# Design review: a nanobody against a MoaD/ThiS family protein

The target, a MoaD/ThiS family protein from a Thermoprotei archaeon: MRWGMPLRIRVRYLGVLRDYLGVFEDVLEFDDGDYSIKDVLEAIRDIRPKYRRIESMLPMVWVYLNGKQVLPLSKVKVSDGDEVALMPTLHEGG

The starting nanobody, 124 residues long: QVQLVESGGGLVQAGGSLKVSCAASGRTSRIGLMAWFRQAPGKEREFVSGIKRDGTTYYADSVKGRFTISRDNTKNTVSLQMDSLKPEDTAVYYCAARPPYYPVDAPLDTYFYWGQGTQVTVSS

Modelled complex:
């Protein structure tokens, strides 16, 4: 068994997130381990306090893993090279 | 939520040895680098040693060759074997952990989890 490899997750910020943060993407590097979408979102909040602030002001942020919508608290696991896209909504309801 | 609990501190004569241990409990996905810091009276807390989940180790220059850090990822414990102890090693030793998405050289405030500390006293 090989000892684990770090995971690199690409995060894309869409819509008002891109404008507010001033960046369109991040690459997160996780130490060896098993991580979920929930873990990725927690990492983003920790690394980017501005994301945490704007996320709290929005009705919802849609999360896409490699183009497929997932729930923000999902235990769906991520793999090295995955892309997580964040699309904010400005409307109530949804 | 992560909790860190240190053990193994004590009083030892100069030139002696001690082993301190730290047990982590709670959410293991929040634990990347585990490290030991120490703080002597009137001094700032300083990095002593750290170990990544993959086994990569880091040591402050003042302890290289004398201290050995080890980690059991199954039990989420880290140990620091301290040999050839000197009076200047006297301090409270704190176990700390940071999330797995910070680089090694990240600032001190990226260590989100701290234990209560264990006293190590080295007498002349």
């Amino acid at each position: 068994m090989r000892w684990g490899m770090p995971l690199r997750i690409r995060v894309r910020y869409l819509g008002v997130l891109r404008d507010y943060l001033g960046v369109f993407e991040d690459v997160l590097e996780f130490d060896d381990g098993d991580y979920s979408i929930k873990d990725v979102l927690e990492a983003i909040r920790d690394i980017r306090p501005k994301y945490r602030r704007i996320e709290s002001m929005l009705p919802m942020v849609w999360v896409y893993l490699n183009g497929k919508q997932v729930l923000p608290l999902s235990k769906v696991k991520v793999s090295d090279g995955d892309e997580v896209a964040l699309m904010p909504t400005l409307h109530e309801g949804g | 939520q992560v909790q860190l609990v240190e053990s193994g501190g004590g009083l030892v004569q100069a030139g002696g040895s001690l082993k301190v241990s730290c047990a982590a409990s709670g959410r293991t996905s929040r634990i990347g680098l585990m490290a030991w810091f120490r703080q002597a009276p009137g001094k700032e807390r300083e990095f002593v040693s750290g170990i990544k989940r993959d086994g990569t180790t880091y040591y402050a220059d003042s302890v290289k060759g004398r201290f050995t850090i080890s980690r059991d990822n199954t039990k989420n414990t880290v140990s620091l074997q301290m040999d050839s102890l000197k009076p200047e090693d006297t301090a409270v030793y704190y176990c700390a952990a940071r999330p797995p998405y910070y680089p090694v050289d990240a600032p001190l405030d990226t260590y989100f989890y701290w234990g209560q500390g264990t006293q190590v006293t080295v007498s002349s």

The starting design sits on an acidic face of the target, with CDR1 near target Asp39 and Glu42. In CDR3, Tyr101 lies against target Phe30, Ala43, Asp46 and Ile47, and Pro100 meets the target loop carrying Asp31 and Tyr35.

Every structure here is a prediction, and every verdict on binding is computed from those structures, not measured. Each candidate is built on the baseline, the best design so far, and compared with it. Numbering runs sequentially along each chain, not by an antibody scheme. Residues belong to the nanobody unless marked as the target's.

## CDR1, CDR3 and the acidic face

The first candidate combines S29D, R30L and L108E. Ser29 hydrogen-bonds to target Asp39, Arg30 forms salt bridges with target Glu42 and Asp46, and Leu108 has no stable contact. Predicted affinity falls sharply. No reliable pose emerges. Removing a positive charge and adding negative ones plausibly suits this acidic face poorly, though the mutations cannot be separated.

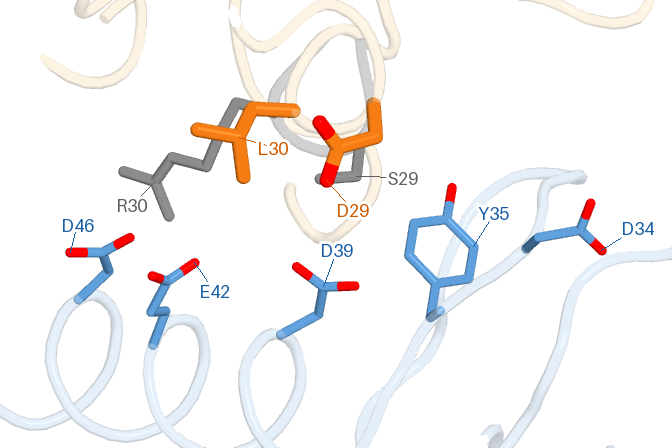
R30L and S29D laid onto the earlier pose near target Asp39, Glu42 and Asp46, with old side chains gray, new ones orange and target residues blue. In every panel, a dashed line is a polar contact in that particular model; only those that persist from model to model count as bonds in the text.

Next come R27H, P100R and F112L. Arg27 pairs with target Asp39 and Glu42, close to the like charge of target Lys38. Pro100 shares a backbone hydrogen bond with target Asp31 and rests against it and target Tyr35, while Phe112 touches target Asp46. Predicted binding is reduced. The placement is too uncertain to read, and any of the three changes could be responsible.

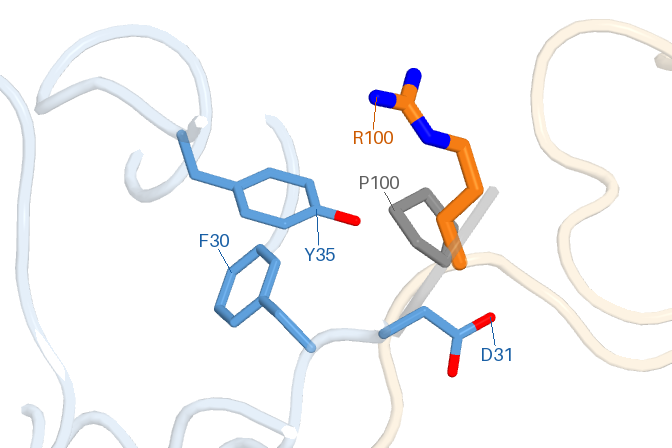
P100R beside target Phe30, Asp31 and Tyr35.

T56S and P99Y replace CDR2 and CDR3 residues that make no consistent contact. Predicted affinity falls. Ser56 remains free and Tyr99 meets target Asp46, but the nanobody shifts: Leu33 and Tyr58 reach target Trp3, and Phe47 reaches target Met1. Arg27 loses its salt bridges, which these gains may not repay.

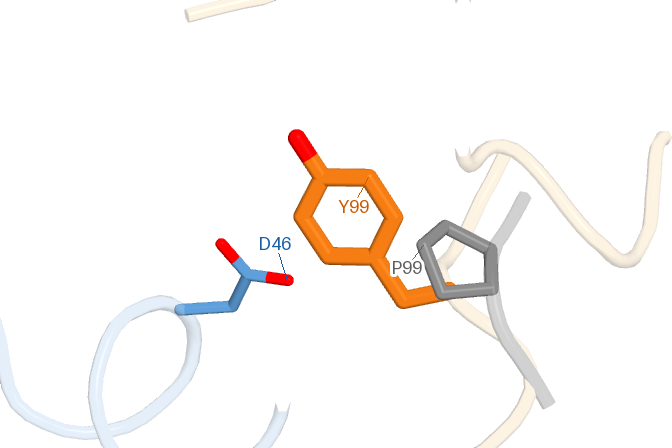
P99Y beside target Asp46.

S29A alone removes the hydroxyl that bonds to target Asp39. The result is reduced predicted binding. Alanine only grazes target Tyr35, suggesting that the hydrogen bond is useful in this pose.

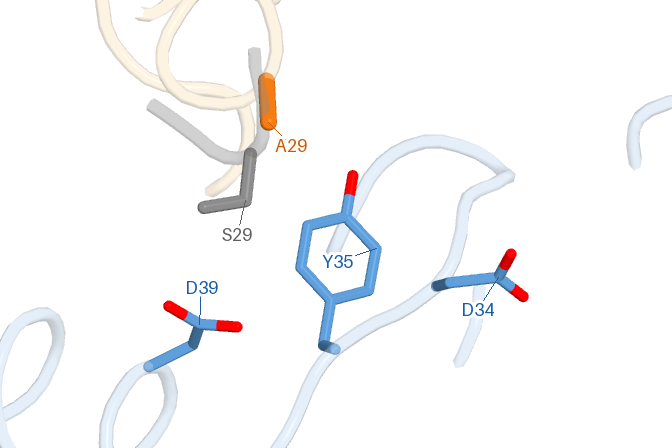
S29A near target Asp34, Tyr35 and Asp39.

## CDR2 and the target's Asp31 loop

Y58T shortens a CDR2 side chain that has no lasting hold on the target. Predicted binding is essentially unchanged. Thr58 makes no contact either, yet the pose moves. Lys52 and Arg98 engage target Asp31, the latter through a salt bridge, and Tyr102 pairs its backbone with target Glu29. Arg27 gives up its salt bridges, so gains and losses appear to balance.

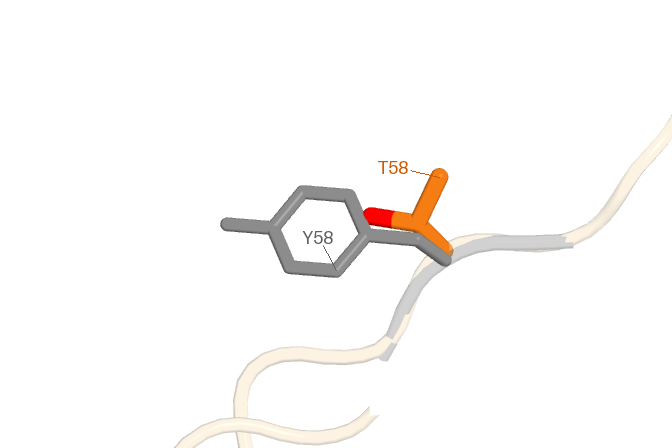
Y58T, with the old binder laid onto the new pose and no target residue close enough to draw.

R27E reverses the charge facing target Asp39 and Glu42, while P100A trims the ring lying against target Asp31 and Tyr35. A steep drop in predicted affinity follows. The model finds no dependable pose. Repulsion between carboxylates is a likely contributor, but the loss of proline may also count.

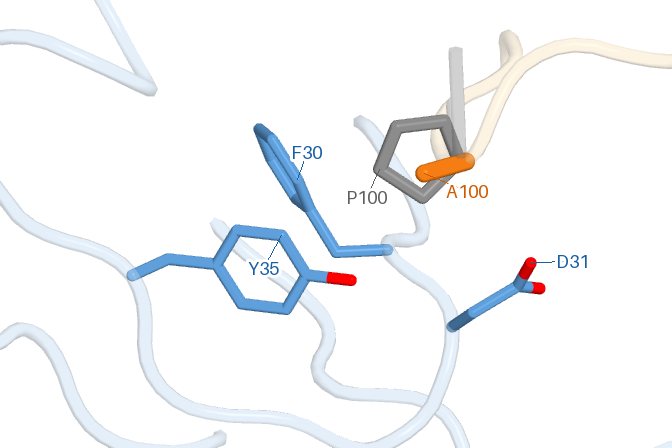
P100A beside target Phe30, Asp31 and Tyr35.

Another candidate joins T56S, Y58T and L108E, all at positions without a regular target contact. Predicted binding is improved, and this becomes the baseline. The new side chains have no stable contacts either. The pose shifts as with Y58T alone, exchanging the Arg27 salt bridges for contacts with target Asp31 and Glu29. Since Y58T alone is neutral, Ser56, Glu108 or the combination presumably supplies the gain, which the contacts do not explain.

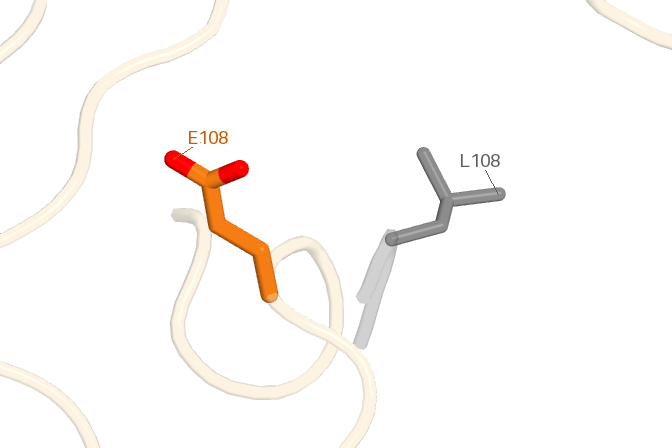
L108E, with the old binder laid onto the new pose and no target residue within drawing range.

P99Y and P100S replace adjacent CDR3 prolines. Pro99 only brushes target Asp31, while Pro100 rests on it and bonds to its backbone. Predicted affinity rises, and both mutations are carried forward. Ser100 preserves the Asp31 contacts and Tyr99 lies against target Asp46. Arg27 gains a salt bridge to that same aspartate, although Lys52 leaves target Asp31. Removing the prolines may let the loop settle more closely. P99Y was part of a weaker candidate earlier, so its value may depend on the pose or on Ser100.

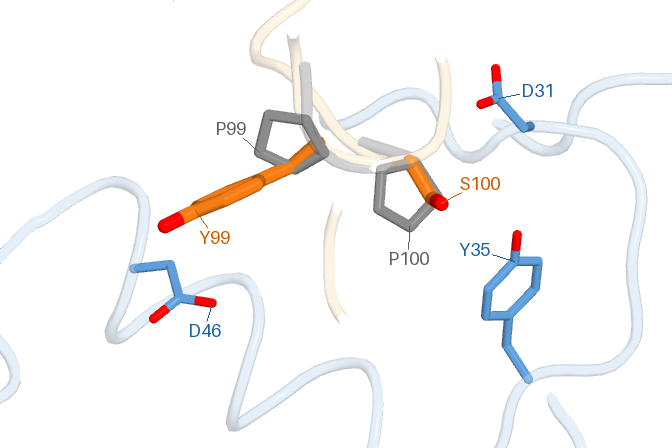
P100S and P99Y with target Asp31, Tyr35 and Asp46.

## The target's strand edge and N-terminus

R30L is now paired with Y102R. Arg30 bridges to target Glu42 and Asp46, and Tyr102 holds target Glu29 through packing and hydrogen bonds, including a backbone pairing. Predicted binding is greatly reduced. Arg102 keeps the backbone bond and adds a salt bridge, and Ser100 reaches target Tyr35. Leu30, however, lies against target Asp39, Glu42 and Ala43, and Tyr99 leaves target Asp46. Covering carboxylates with leucine instead of pairing them with arginine is a plausible cost, though it is not isolated here.

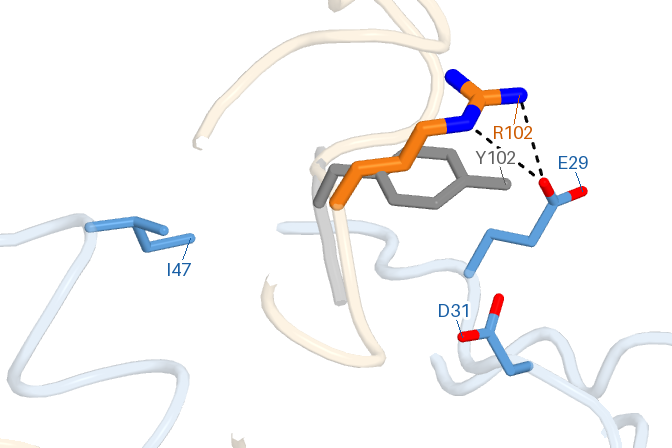
Y102R near target Glu29, Asp31 and Ile47.

T58R puts a long, charged side chain where threonine has no consistent partner. Predicted affinity falls. Arg58 nonetheless bonds to the backbone of target Arg2 and lies on target Trp3, while Leu33, Phe47 and Lys52 also reach the target's N-terminus. These added contacts do not account for the decline.

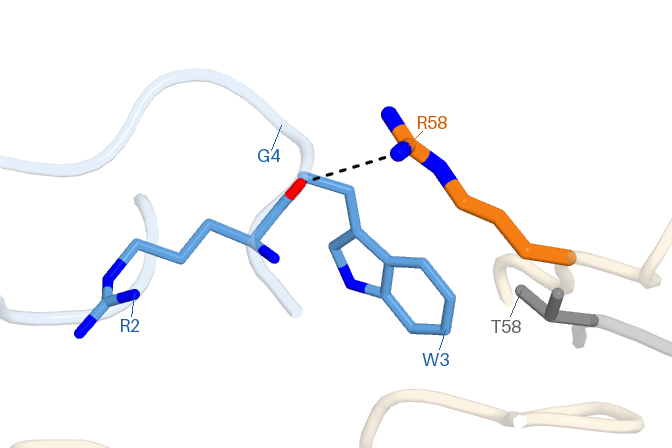
T58R beside target Arg2, Trp3 and Gly4.

S100R and Y102R change the residues that pair with the backbone of target Asp31 and Glu29, respectively. This candidate has reduced predicted binding. Both backbone bonds survive, and Arg102 forms a salt bridge with target Glu29. Arg100 rests on target Tyr35 instead of Asp31, and Arg102 lacks the tyrosine's packing. Close fit may matter more here than added positive charge.

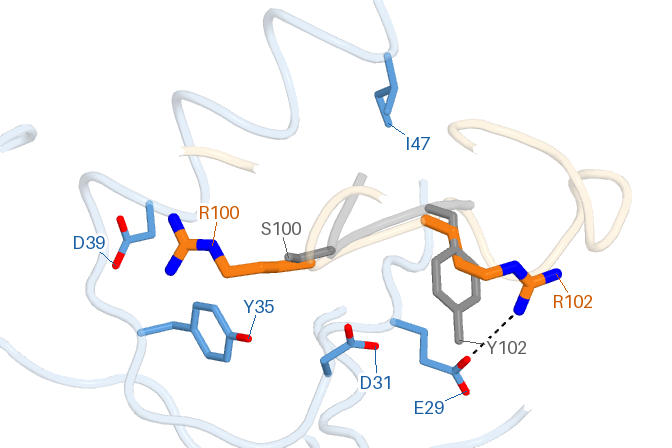
Y102R and S100R near target Glu29, Asp31, Tyr35 and Ile47.

L33F enlarges a CDR1 residue with no stable target contact in this baseline. Predicted affinity falls a long way. Phenylalanine finds no partner, and the only gain is Arg30 packing against target Glu42. The contacts leave the loss unexplained, though a bulkier ring could disturb the nanobody's own loops.

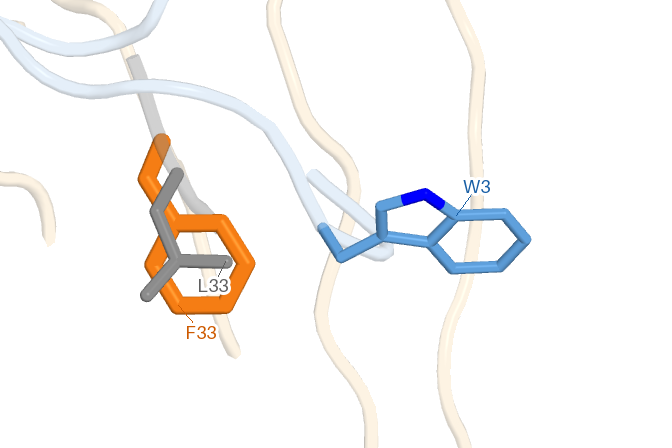
L33F near target Trp3.

## CDR3 and its neighbours

S100R is tried alone, replacing the serine that fits against target Asp31 and bonds to its backbone. Predicted binding is much reduced. The backbone bond remains, but the packing there is lost, as is Tyr99's contact with target Asp46. New contacts from Phe47 to target Trp3 and from Lys52 to target Asp32 do not compensate. Arginine seems a poor fit at 100. The milder loss when Y102R accompanies it also cautions against blaming Arg102 for the earlier declines.

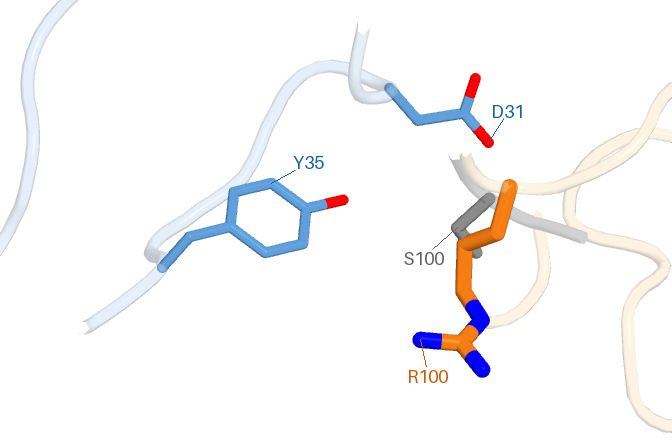
S100R beside target Asp31 and Tyr35.

T58V, Y101F and Y102N come together. Thr58 has no regular partner, and Tyr102 holds target Glu29. Tyr101 nestles among target Phe30, Ala43, Asp46 and Ile47 and hydrogen-bonds to the aspartate. Predicted affinity drops heavily. No trustworthy pose results. Losing the hydroxyl at 101 and the ring at 102 could weaken the centre of the interface, but no single mutation can be blamed.

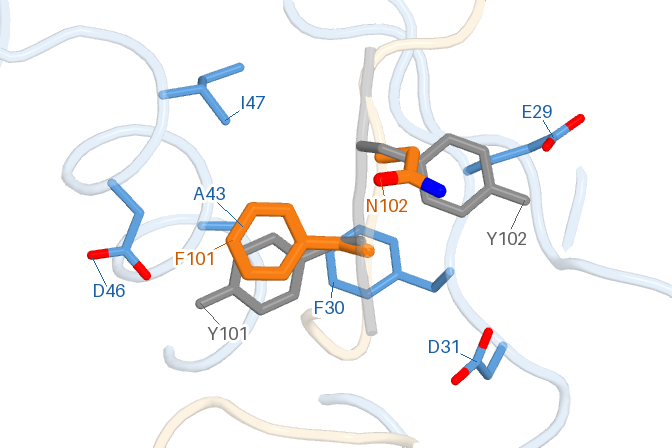
Y101F and Y102N near target Glu29, Phe30, Ala43, Asp46 and Ile47.

Y111I replaces a CDR3 tyrosine that makes no persistent contact. Predicted binding is improved, and the mutation joins the baseline. Isoleucine does not engage the target either, so any benefit is probably indirect, perhaps through the shape of CDR3.

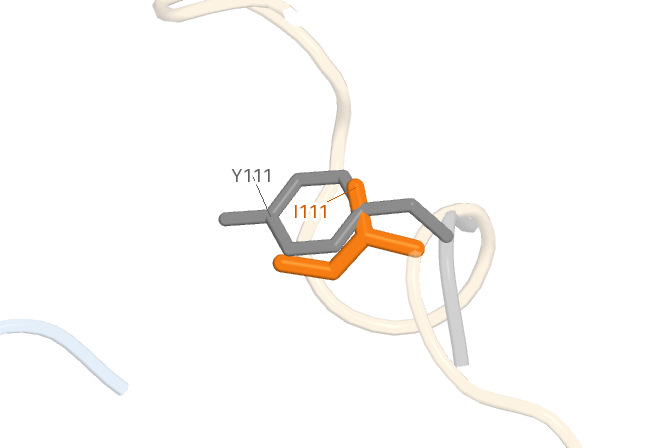
Y111I, with no target residue near enough to draw.

G32M, L33N and Y99F are tested together. Gly32 skims target Asp31, Leu33 now lies against target Met1 and Trp3, and Tyr99 rests on target Asp46. The fall in predicted affinity is large. Without a credible pose, crowding at 32, lost hydrophobic contact at 33 and the missing hydroxyl at 99 all remain possible causes.

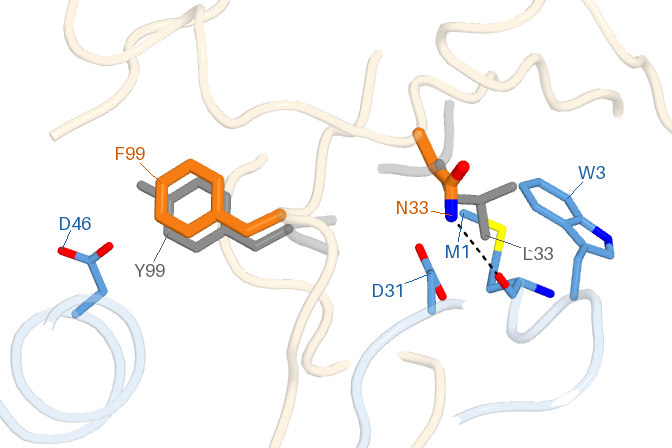
L33N and Y99F near target Met1, Trp3, Asp31 and Asp46.

G32S and P103Q alter the glycine at the edge of target Asp31 and the proline resting on target Ile47. Predicted binding is strongly reduced. Ser32 bonds to target Asp31, and Gln103 bonds to target Asp26 while still touching Ile47, but Tyr99 loses target Asp46. Glycine and proline may support loop shapes that are worth more than the added hydrogen bonds.

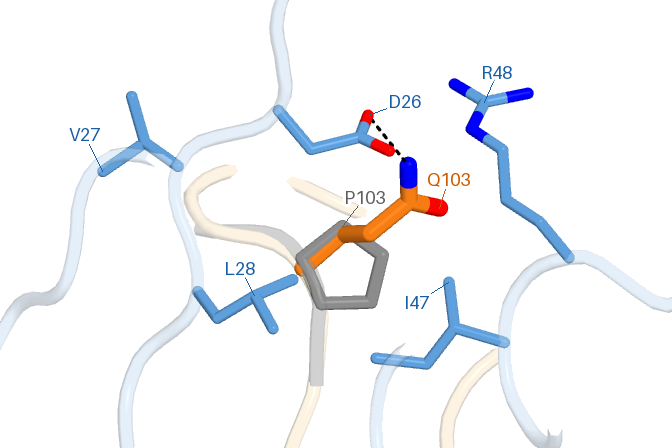
P103Q near target Asp26, Val27, Leu28, Ile47 and Arg48.

## The resulting interface

The best design carries T56S, Y58T, P99Y, S100 in place of Pro100, L108E and Y111I: QVQLVESGGGLVQAGGSLKVSCAASGRTSRIGLMAWFRQAPGKEREFVSGIKRDGSTTYADSVKGRFTISRDNTKNTVSLQMDSLKPEDTAVYYCAARYSYYPVDAPEDTIFYWGQGTQVTVSS

Its predicted binding is far better than that of the starting nanobody, and its interface is modelled with confidence.

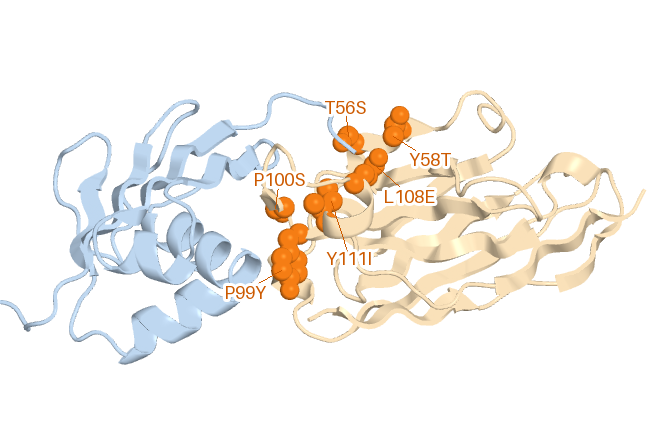
The whole final complex, with the target pale blue, the binder pale orange and side chains that differ from the start as orange spheres.

The predictions favor an interface centred on CDR3. Ser100, Tyr102 and Val104 pair their backbones with target Asp31, Glu29 and Val27. Tyr101 sets its ring among target Phe30, Ala43 and Ile47 and hydrogen-bonds to target Asp46, with Tyr99 and Pro103 packing alongside. These positions appear to suit tyrosines at 99, 101 and 102 and compact residues at 100 and 103, although most were changed only in combination.

Around that centre, the models favor positive side chains that meet the target's acids: Arg30 at Glu42 and Asp46, Arg27 at Asp46, and Lys52 and Arg98 at Asp31. Target Met1 and Trp3 offer hydrophobic surface to Leu33, Phe47 and Thr58, with hydrogen bonds from Lys52, Ser56, Arg98 and Glu108. Isoleucine is preferred to tyrosine at 111, despite making no contact.

The clearest changes to avoid, each predicted to weaken binding on its own, are arginine at 58 or 100, phenylalanine at 33 and, in the starting pose, alanine at 29. Combinations that remove the CDR1 arginines or replace Gly32 also fare poorly. Extra contacts alone are no guide, since several candidates gain them while predicted affinity falls.